# A minibinder on the acidic face of a HEAT repeat protein

The surface this binder covers is a run of helices on a HEAT repeat domain-containing protein from Streptomyces. Target residues D27, E31, E38, E70 and E73 make one end acidic. In the middle, L105, Y109 and C80 offer nonpolar surface beside E108 and E140, and the far end runs past D143 and E147 to W150.

Target sequence: MTGPKSPTAWIESARQELDAPDAGRRDSCLEVVSDVLETGLLARDDAARDDAVRVVERLVAVALSDEGYELRESALHALCTATAPYELTHRVVAPLAAADGMEPLLLEYVLGVLGATGDRAALPAVGRFLRHHDSGVRREAADAVKELRWRLHPAREGTA

The binder has 64 residues and meets this surface mainly through its third helix, with further contacts from its first helix and N-terminus.

Starting binder: MNVELYRYGEDIAREAVERGIGFAAVAAIVRDYASRFAPASVTRHVVRFARYKFDMYQRLKARQ

All structures and effects described here are computed predictions, and none has been confirmed by experiment. Each mutant carries one or two replacements in the binder and is compared with the reference, the best design up to that point.

## The central patch and its neighbours

Y52R with L60F is predicted to be tolerated, leaving the starting design as the reference. On the third helix, arginine 52 still touches target C80 and Y109 and forms a salt bridge with E140, but gives up the tyrosine's contacts with E108 and G112. Phenylalanine 60 reaches beyond target D143 to K146 and E147. Losses and gains may cancel, or neither replacement may matter much.

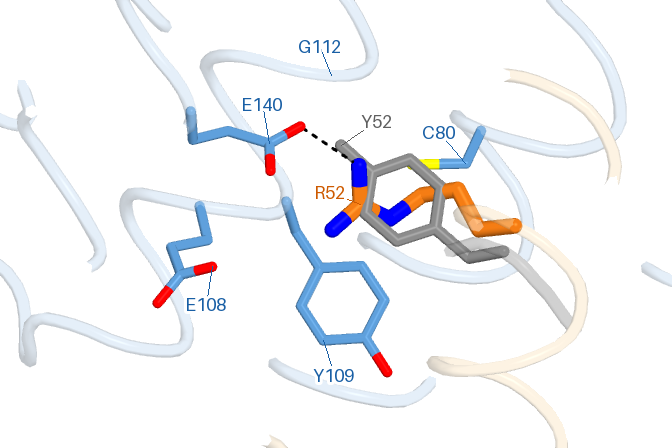
Y52R is shown with the old side chain in gray, the new one in orange, and target C80, E108, Y109, G112 and E140 in blue. These views use one predicted model apiece and draw its polar contacts as dashes; the text goes by what most predictions agree on, which may be fewer bonds.

K53N with L60P is predicted to be severely damaging. In the reference, binder K53 pairs with target E108 and E140, while L60 rests against target D143. The mutant cannot be placed reliably, so its contacts are unknown. Asparagine removes a complementary charge and proline tends to disrupt helices, and either could be responsible.

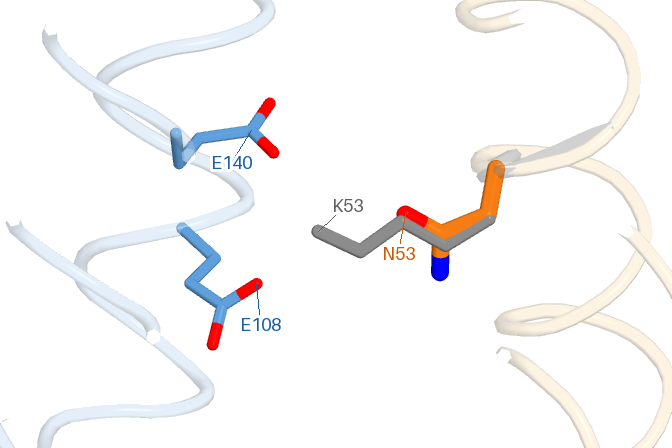
K53N is shown near target E108 and E140, with the mutant laid onto the reference pose.

In the first helix, Y6F with R7I is predicted to be damaging. Phenylalanine lacks the hydroxyl that hydrogen-bonds to target E73, and isoleucine cannot reproduce the arginine's salt bridges to target E108 and D134. Losing these polar groups is a plausible cause, although the mutant has no dependable bound arrangement to inspect.

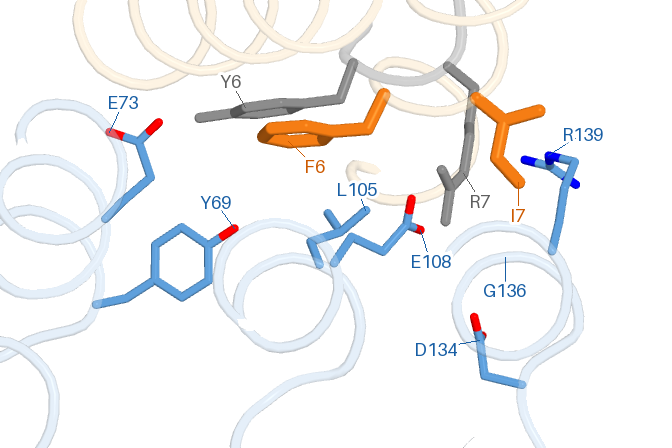
Y6F and R7I appear with target E73, L105, E108, D134 and R139.

For K53M with M56V, the prediction is strongly damaging, and the binder's placement is again uncertain. Methionine has roughly the reach of lysine but no charge to offer target E108 and E140. Valine, which suits helices less well, replaces a side chain that lay against target E140. The missing charge is a likely factor, though the pair does not isolate it.

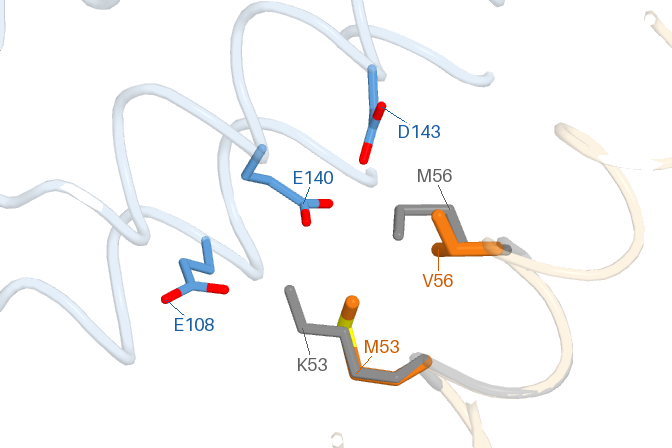
K53M and M56V are overlaid on the reference pose beside target E108, E140 and D143.

Y52H alone is predicted to be advantageous and becomes the new reference. Histidine preserves the hydrogen bonds to the target's E108 backbone and to E140, and still touches C80 and Y109, though no longer G112. Elsewhere, the binder's F49 backbone gains a hydrogen bond to target Y109, binder L60 reaches target E147, and binder Y6 leaves target E73. The smaller ring may let the third helix settle more comfortably.

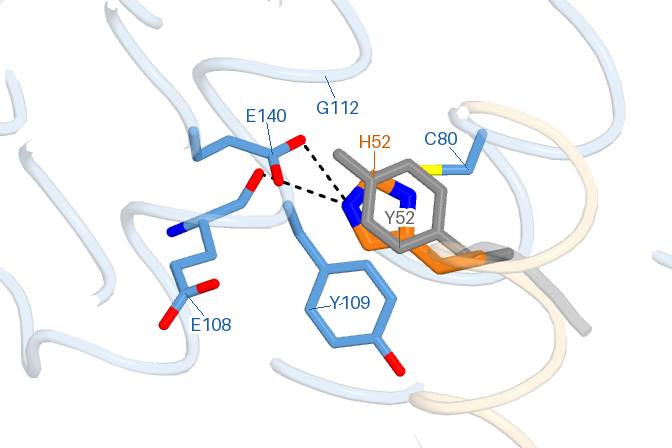
Y52H sits among target C80, E108, Y109, G112 and E140.

Combining R48Q with K53Y is predicted to be highly damaging. Glutamine 48 stays against target H77 but loses the arginine's salt bridge to E73 and hydrogen bond to S74. Tyrosine 53 still reaches target E108 and E140, now through hydrogen bonds. A neutral donor is probably a poor substitute for a positive charge between carboxylates, although the losses at position 48 may contribute.

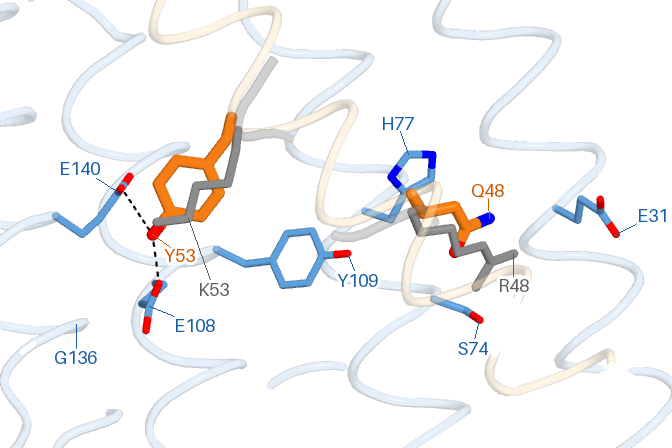
R48Q and K53Y are drawn with target S74, H77, E108 and E140.

## The two ends of the interface

M1P with R63M is predicted to be advantageous, and both are carried forward. At the N-terminus, proline touches target Y69 as well as L105. At the end of the third helix, methionine keeps the contact with target W150 and adds E147 and R151. A flexible, uncharged chain may suit a site with a tryptophan and a positive neighbour. Binder Y6 also regains its hydrogen bond to target E73, and the benefit cannot be assigned to either replacement alone.

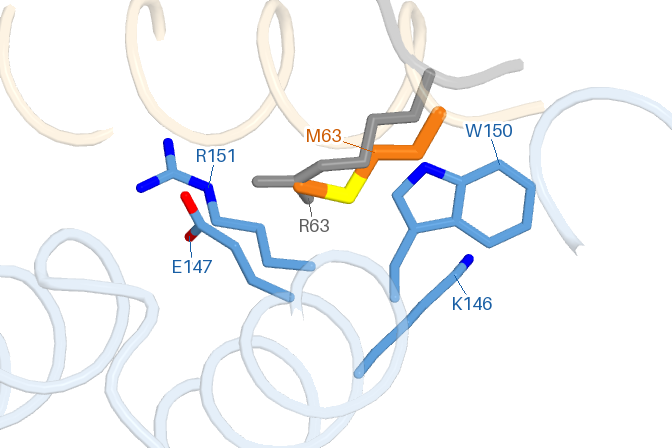
R63M lies near target K146, E147, W150 and R151.

H45Y with R48Q is predicted to be tolerated, and the reference stands. Tyrosine 45 trades a hydrogen bond to target S74 for one to D27, while glutamine 48 maintains the contact with target H77. Binder R44 picks up target E31 and S74, perhaps compensating. This tolerance of R48Q points toward K53Y as the main problem in the earlier pair.

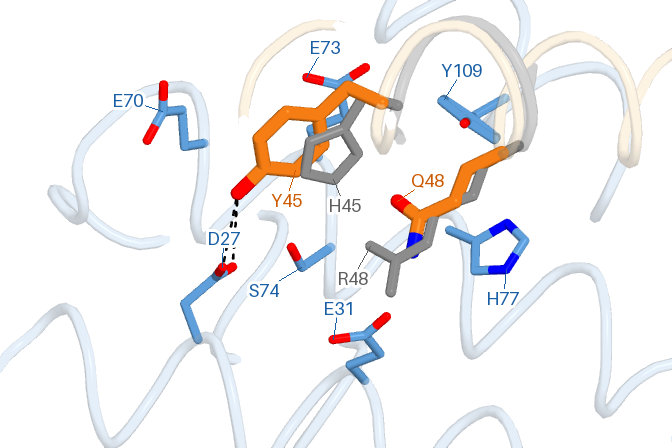
H45Y and R48Q face target D27, E70, E73, S74 and H77.

The prediction for R44K with M56L is advantageous, so both join the reference. Lysine 44 retains the salt bridge to target D27. Leucine 56 touches target D143, as methionine did, but no longer E140, and binder H45 loses its hydrogen bond to target S74. These contacts do not explain the gain.

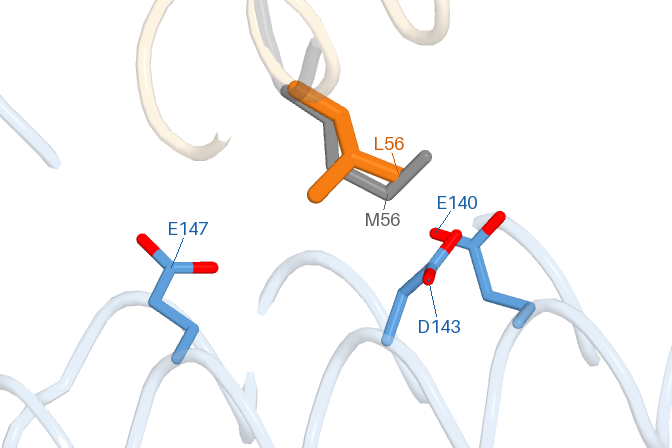
M56L is shown beside target E140, D143 and E147.

## The first and third helices side by side

E10V with F49V is predicted to be severely damaging. Valine 10 removes a negative charge near target E108, which ought to be harmless, and makes no lasting contact. Binder F49 spans target L105, E108 and Y109, whereas valine reaches only Y109. Binder P1 also loses its contacts, and Y6 its hydrogen bond. Loss of the central ring seems the likelier cause.

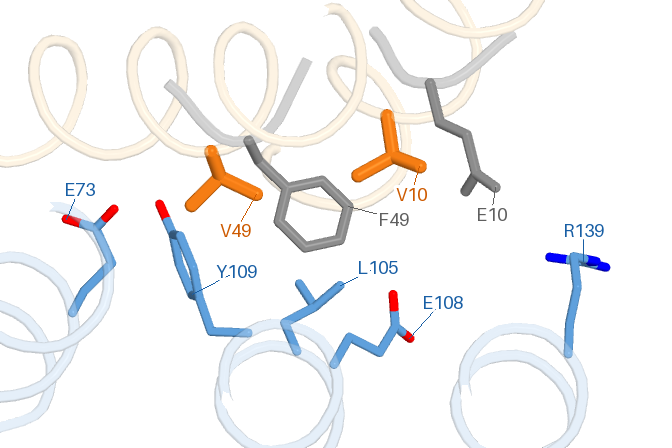
F49V and E10V appear with target E73, L105, E108, Y109 and R139.

R7K with M63W is predicted to be tolerated and is not carried forward. Lysine 7 keeps the salt bridge to target E108 without arginine's closeness to the like-charged R139. Tryptophan 63 contacts target R151 in addition to E147 and W150. These changes may be offset as binder P1 loses its contacts and H52 its hydrogen bond to the target backbone.

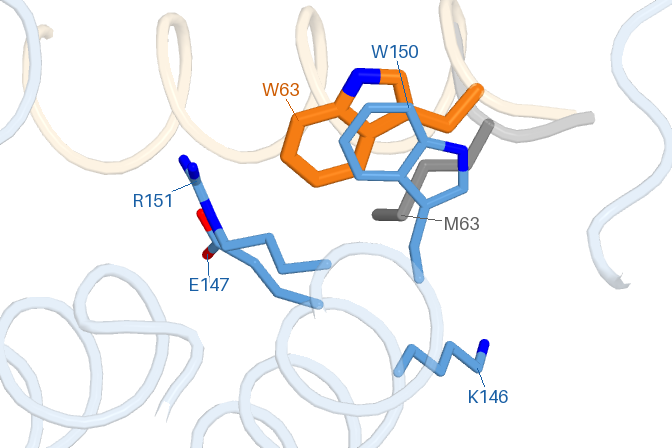
M63W is drawn against target K146, E147, W150 and R151.

Together, V3A and H45R are predicted to be damaging. Binder V3 only grazes target L105, and alanine has no steady partner. Where histidine 45 rests on target E73 and S74, arginine forms salt bridges with D27 and E73 and hydrogen bonds with S74 and the E70 backbone. However, binder K44 loses target D27, and binder P1 loses its contacts. The arginine may be competing with its own neighbour, so new bonds need not add up to a better interface.

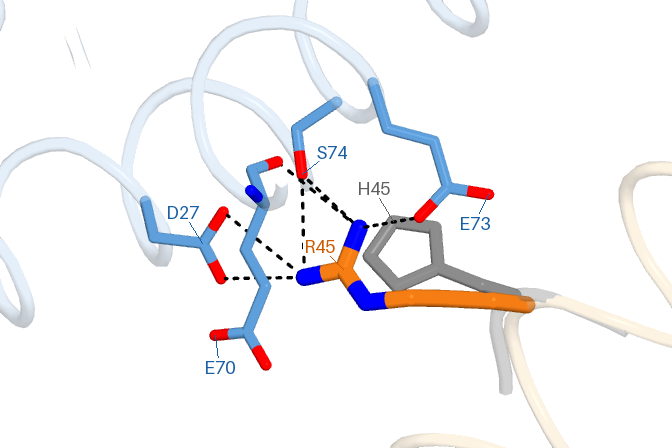
H45R is shown among target D27, E70, E73 and S74.

R51Y with L56F is predicted to be strongly damaging. Tyrosine 51 gives up the salt bridge to target E38 and lies against H77 instead. Phenylalanine 56 spreads from target D143 onto E140, A144 and E147. The lost charge pair could be costly, or the larger ring could disturb how the helix sits.

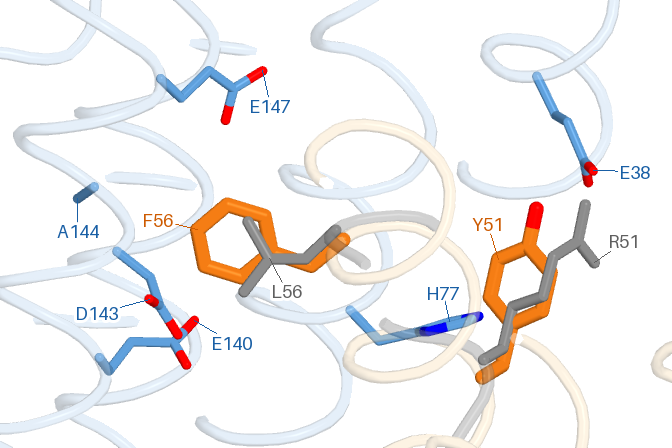
L56F and R51Y appear with target E38, H77, E140, D143, A144 and E147.

P1N with V42I is predicted to be tolerated, with no change of reference. Asparagine loses the proline's contacts with target Y69 and L105, and binder position 42 has no regular partner with either side chain. The N-terminal contacts therefore look dispensable.

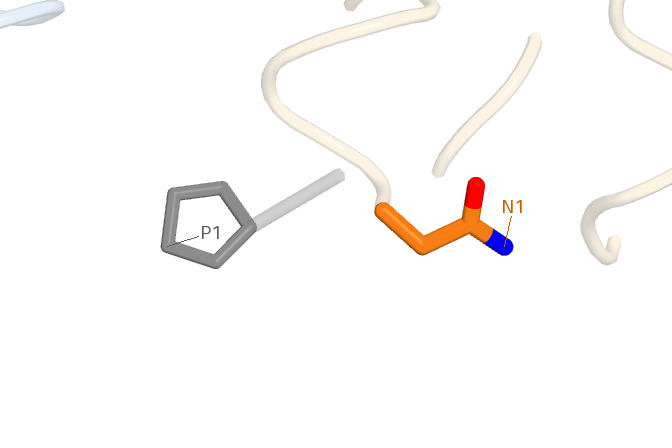
P1N is shown with the old binder laid onto the new pose and no target residue close enough to draw.

## Along the third helix

On its own, F49I is predicted to be severely damaging. Like valine, isoleucine retains contact with target Y109 but not L105 or E108, and the backbone hydrogen bond to Y109 disappears. Binder P1 and Y6 again lose contacts, and new salt bridges from binder R48 to target E31 and E73 do not rescue the design. Hydrophobicity alone appears insufficient here, probably because a branched chain cannot cover the surface that a broad, flat ring does.

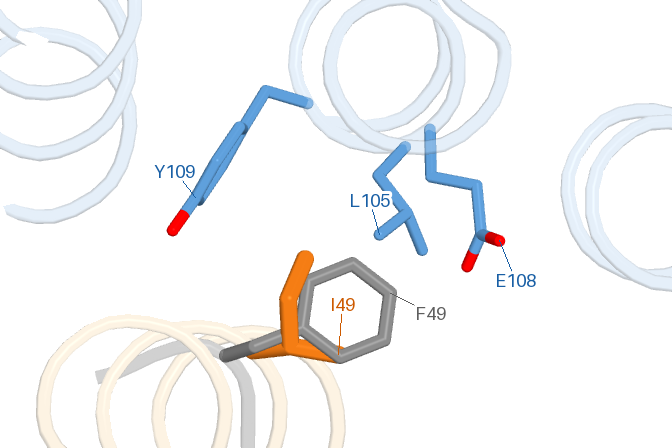
F49I faces target L105, E108 and Y109.

H52F is predicted to be tolerated, and histidine stays in the reference. Phenylalanine cannot hydrogen-bond to the target's E108 backbone or E140, but it fits against C80, E108 and G112 as well as Y109. Broader packing may make up for the missing polar contacts.

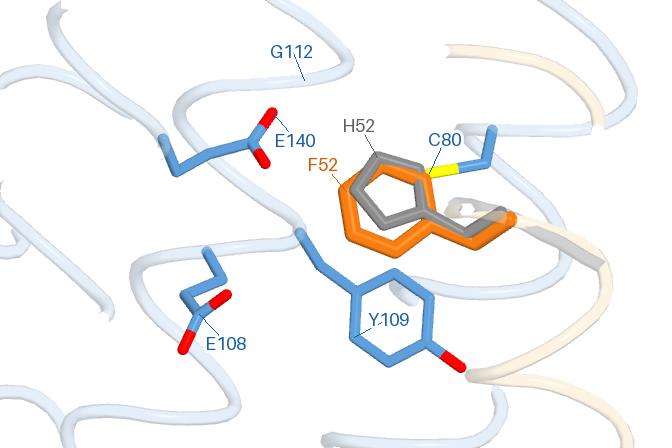
H52F is surrounded by target C80, E108, Y109, G112 and E140.

Pairing P1F with H45Y is predicted to be damaging. Phenylalanine 1 loses hold of target Y69 and L105, tyrosine 45 shifts from target E73 and S74 to E70 and E73, and binder Y6 loses its hydrogen bond to target E73. Both H45Y and the loss of N-terminal contacts were tolerated in other mutants, so the cause remains unclear.

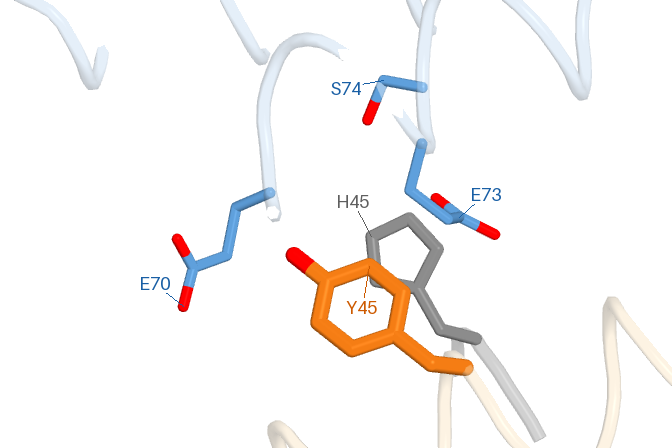
H45Y lies beside target E70, E73 and S74.

K53N with R59K is predicted to be highly damaging. Lysine 59 reproduces the arginine's contacts, including the salt bridge to target E147. Asparagine 53 loses the salt bridges to target E108 and E140 and only brushes the latter, while binder P1 slips off target L105. With so little altered at position 59, the lost charge at 53 is the most plausible explanation.

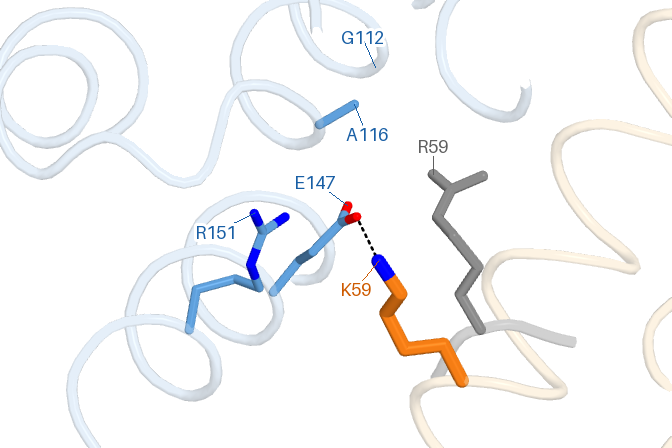
R59K is drawn with target G112, A116, E147 and R151.

R51K is predicted to be tolerated, leaving the reference unchanged. Lysine forms the same salt bridge to target E38 as arginine, which suggests that either positive side chain can serve here.

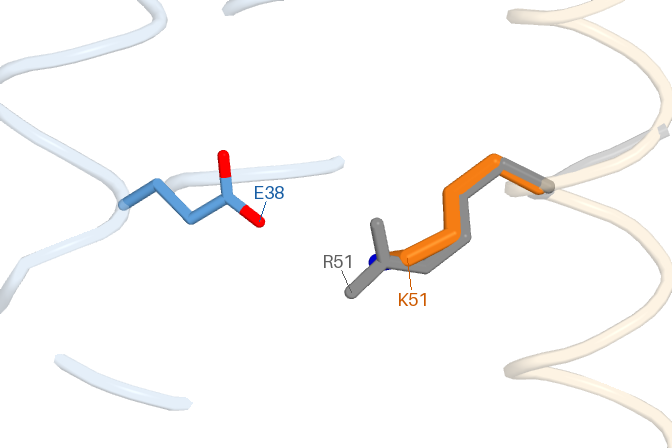
R51K is shown opposite target E38.

## The interface as a whole

The best design in the series carries M1P, R44K, Y52H, M56L and R63M. It is predicted to be far better than the start, and its interface is modelled with confidence.

Final binder: PNVELYRYGEDIAREAVERGIGFAAVAAIVRDYASRFAPASVTKHVVRFARHKFDLYQRLKAMQ

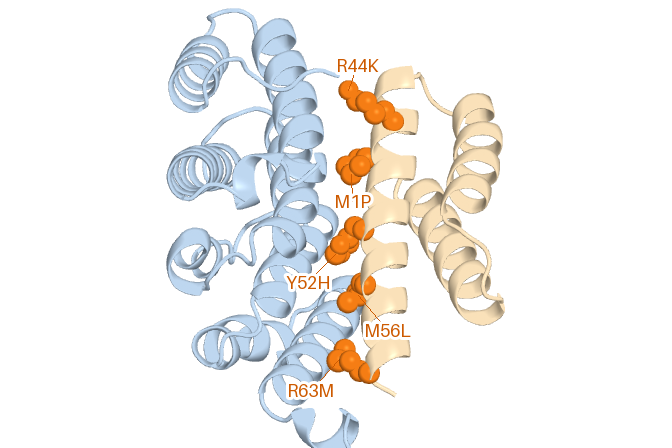
The final complex shows the target in pale blue and the binder in pale orange, with side chains that differ from the start as orange spheres.

The predictions favor a binder that presents an aromatic ring and a positive charge to the middle of this target. Binder F49 covers target L105, E108 and Y109, while binder K53 pairs with target E108 and E140. The case for F49 rests on an isolated replacement. K53 is only ever replaced alongside another residue, but every such mutant fares far worse. Between them, position 52 favors histidine over tyrosine, with phenylalanine doing about as well as histidine.

Around that centre, the favored designs keep arginine or lysine at binder positions 7, 44 and 51, facing target E108, D27 and E38 respectively. Toward target D143 and W150, they carry nonpolar side chains: leucine at 56, leucine or phenylalanine at 60, and methionine or tryptophan at 63. Most of these preferences come from paired replacements and are less certain.

The predictions argue most strongly against valine or isoleucine at 49 and a neutral residue at 53. They also suggest caution with proline inside the third helix, with removing the polar groups at 6 and 7 together, and with placing aromatic rings at both 51 and 56, even though the ring at 56 touches more of the target.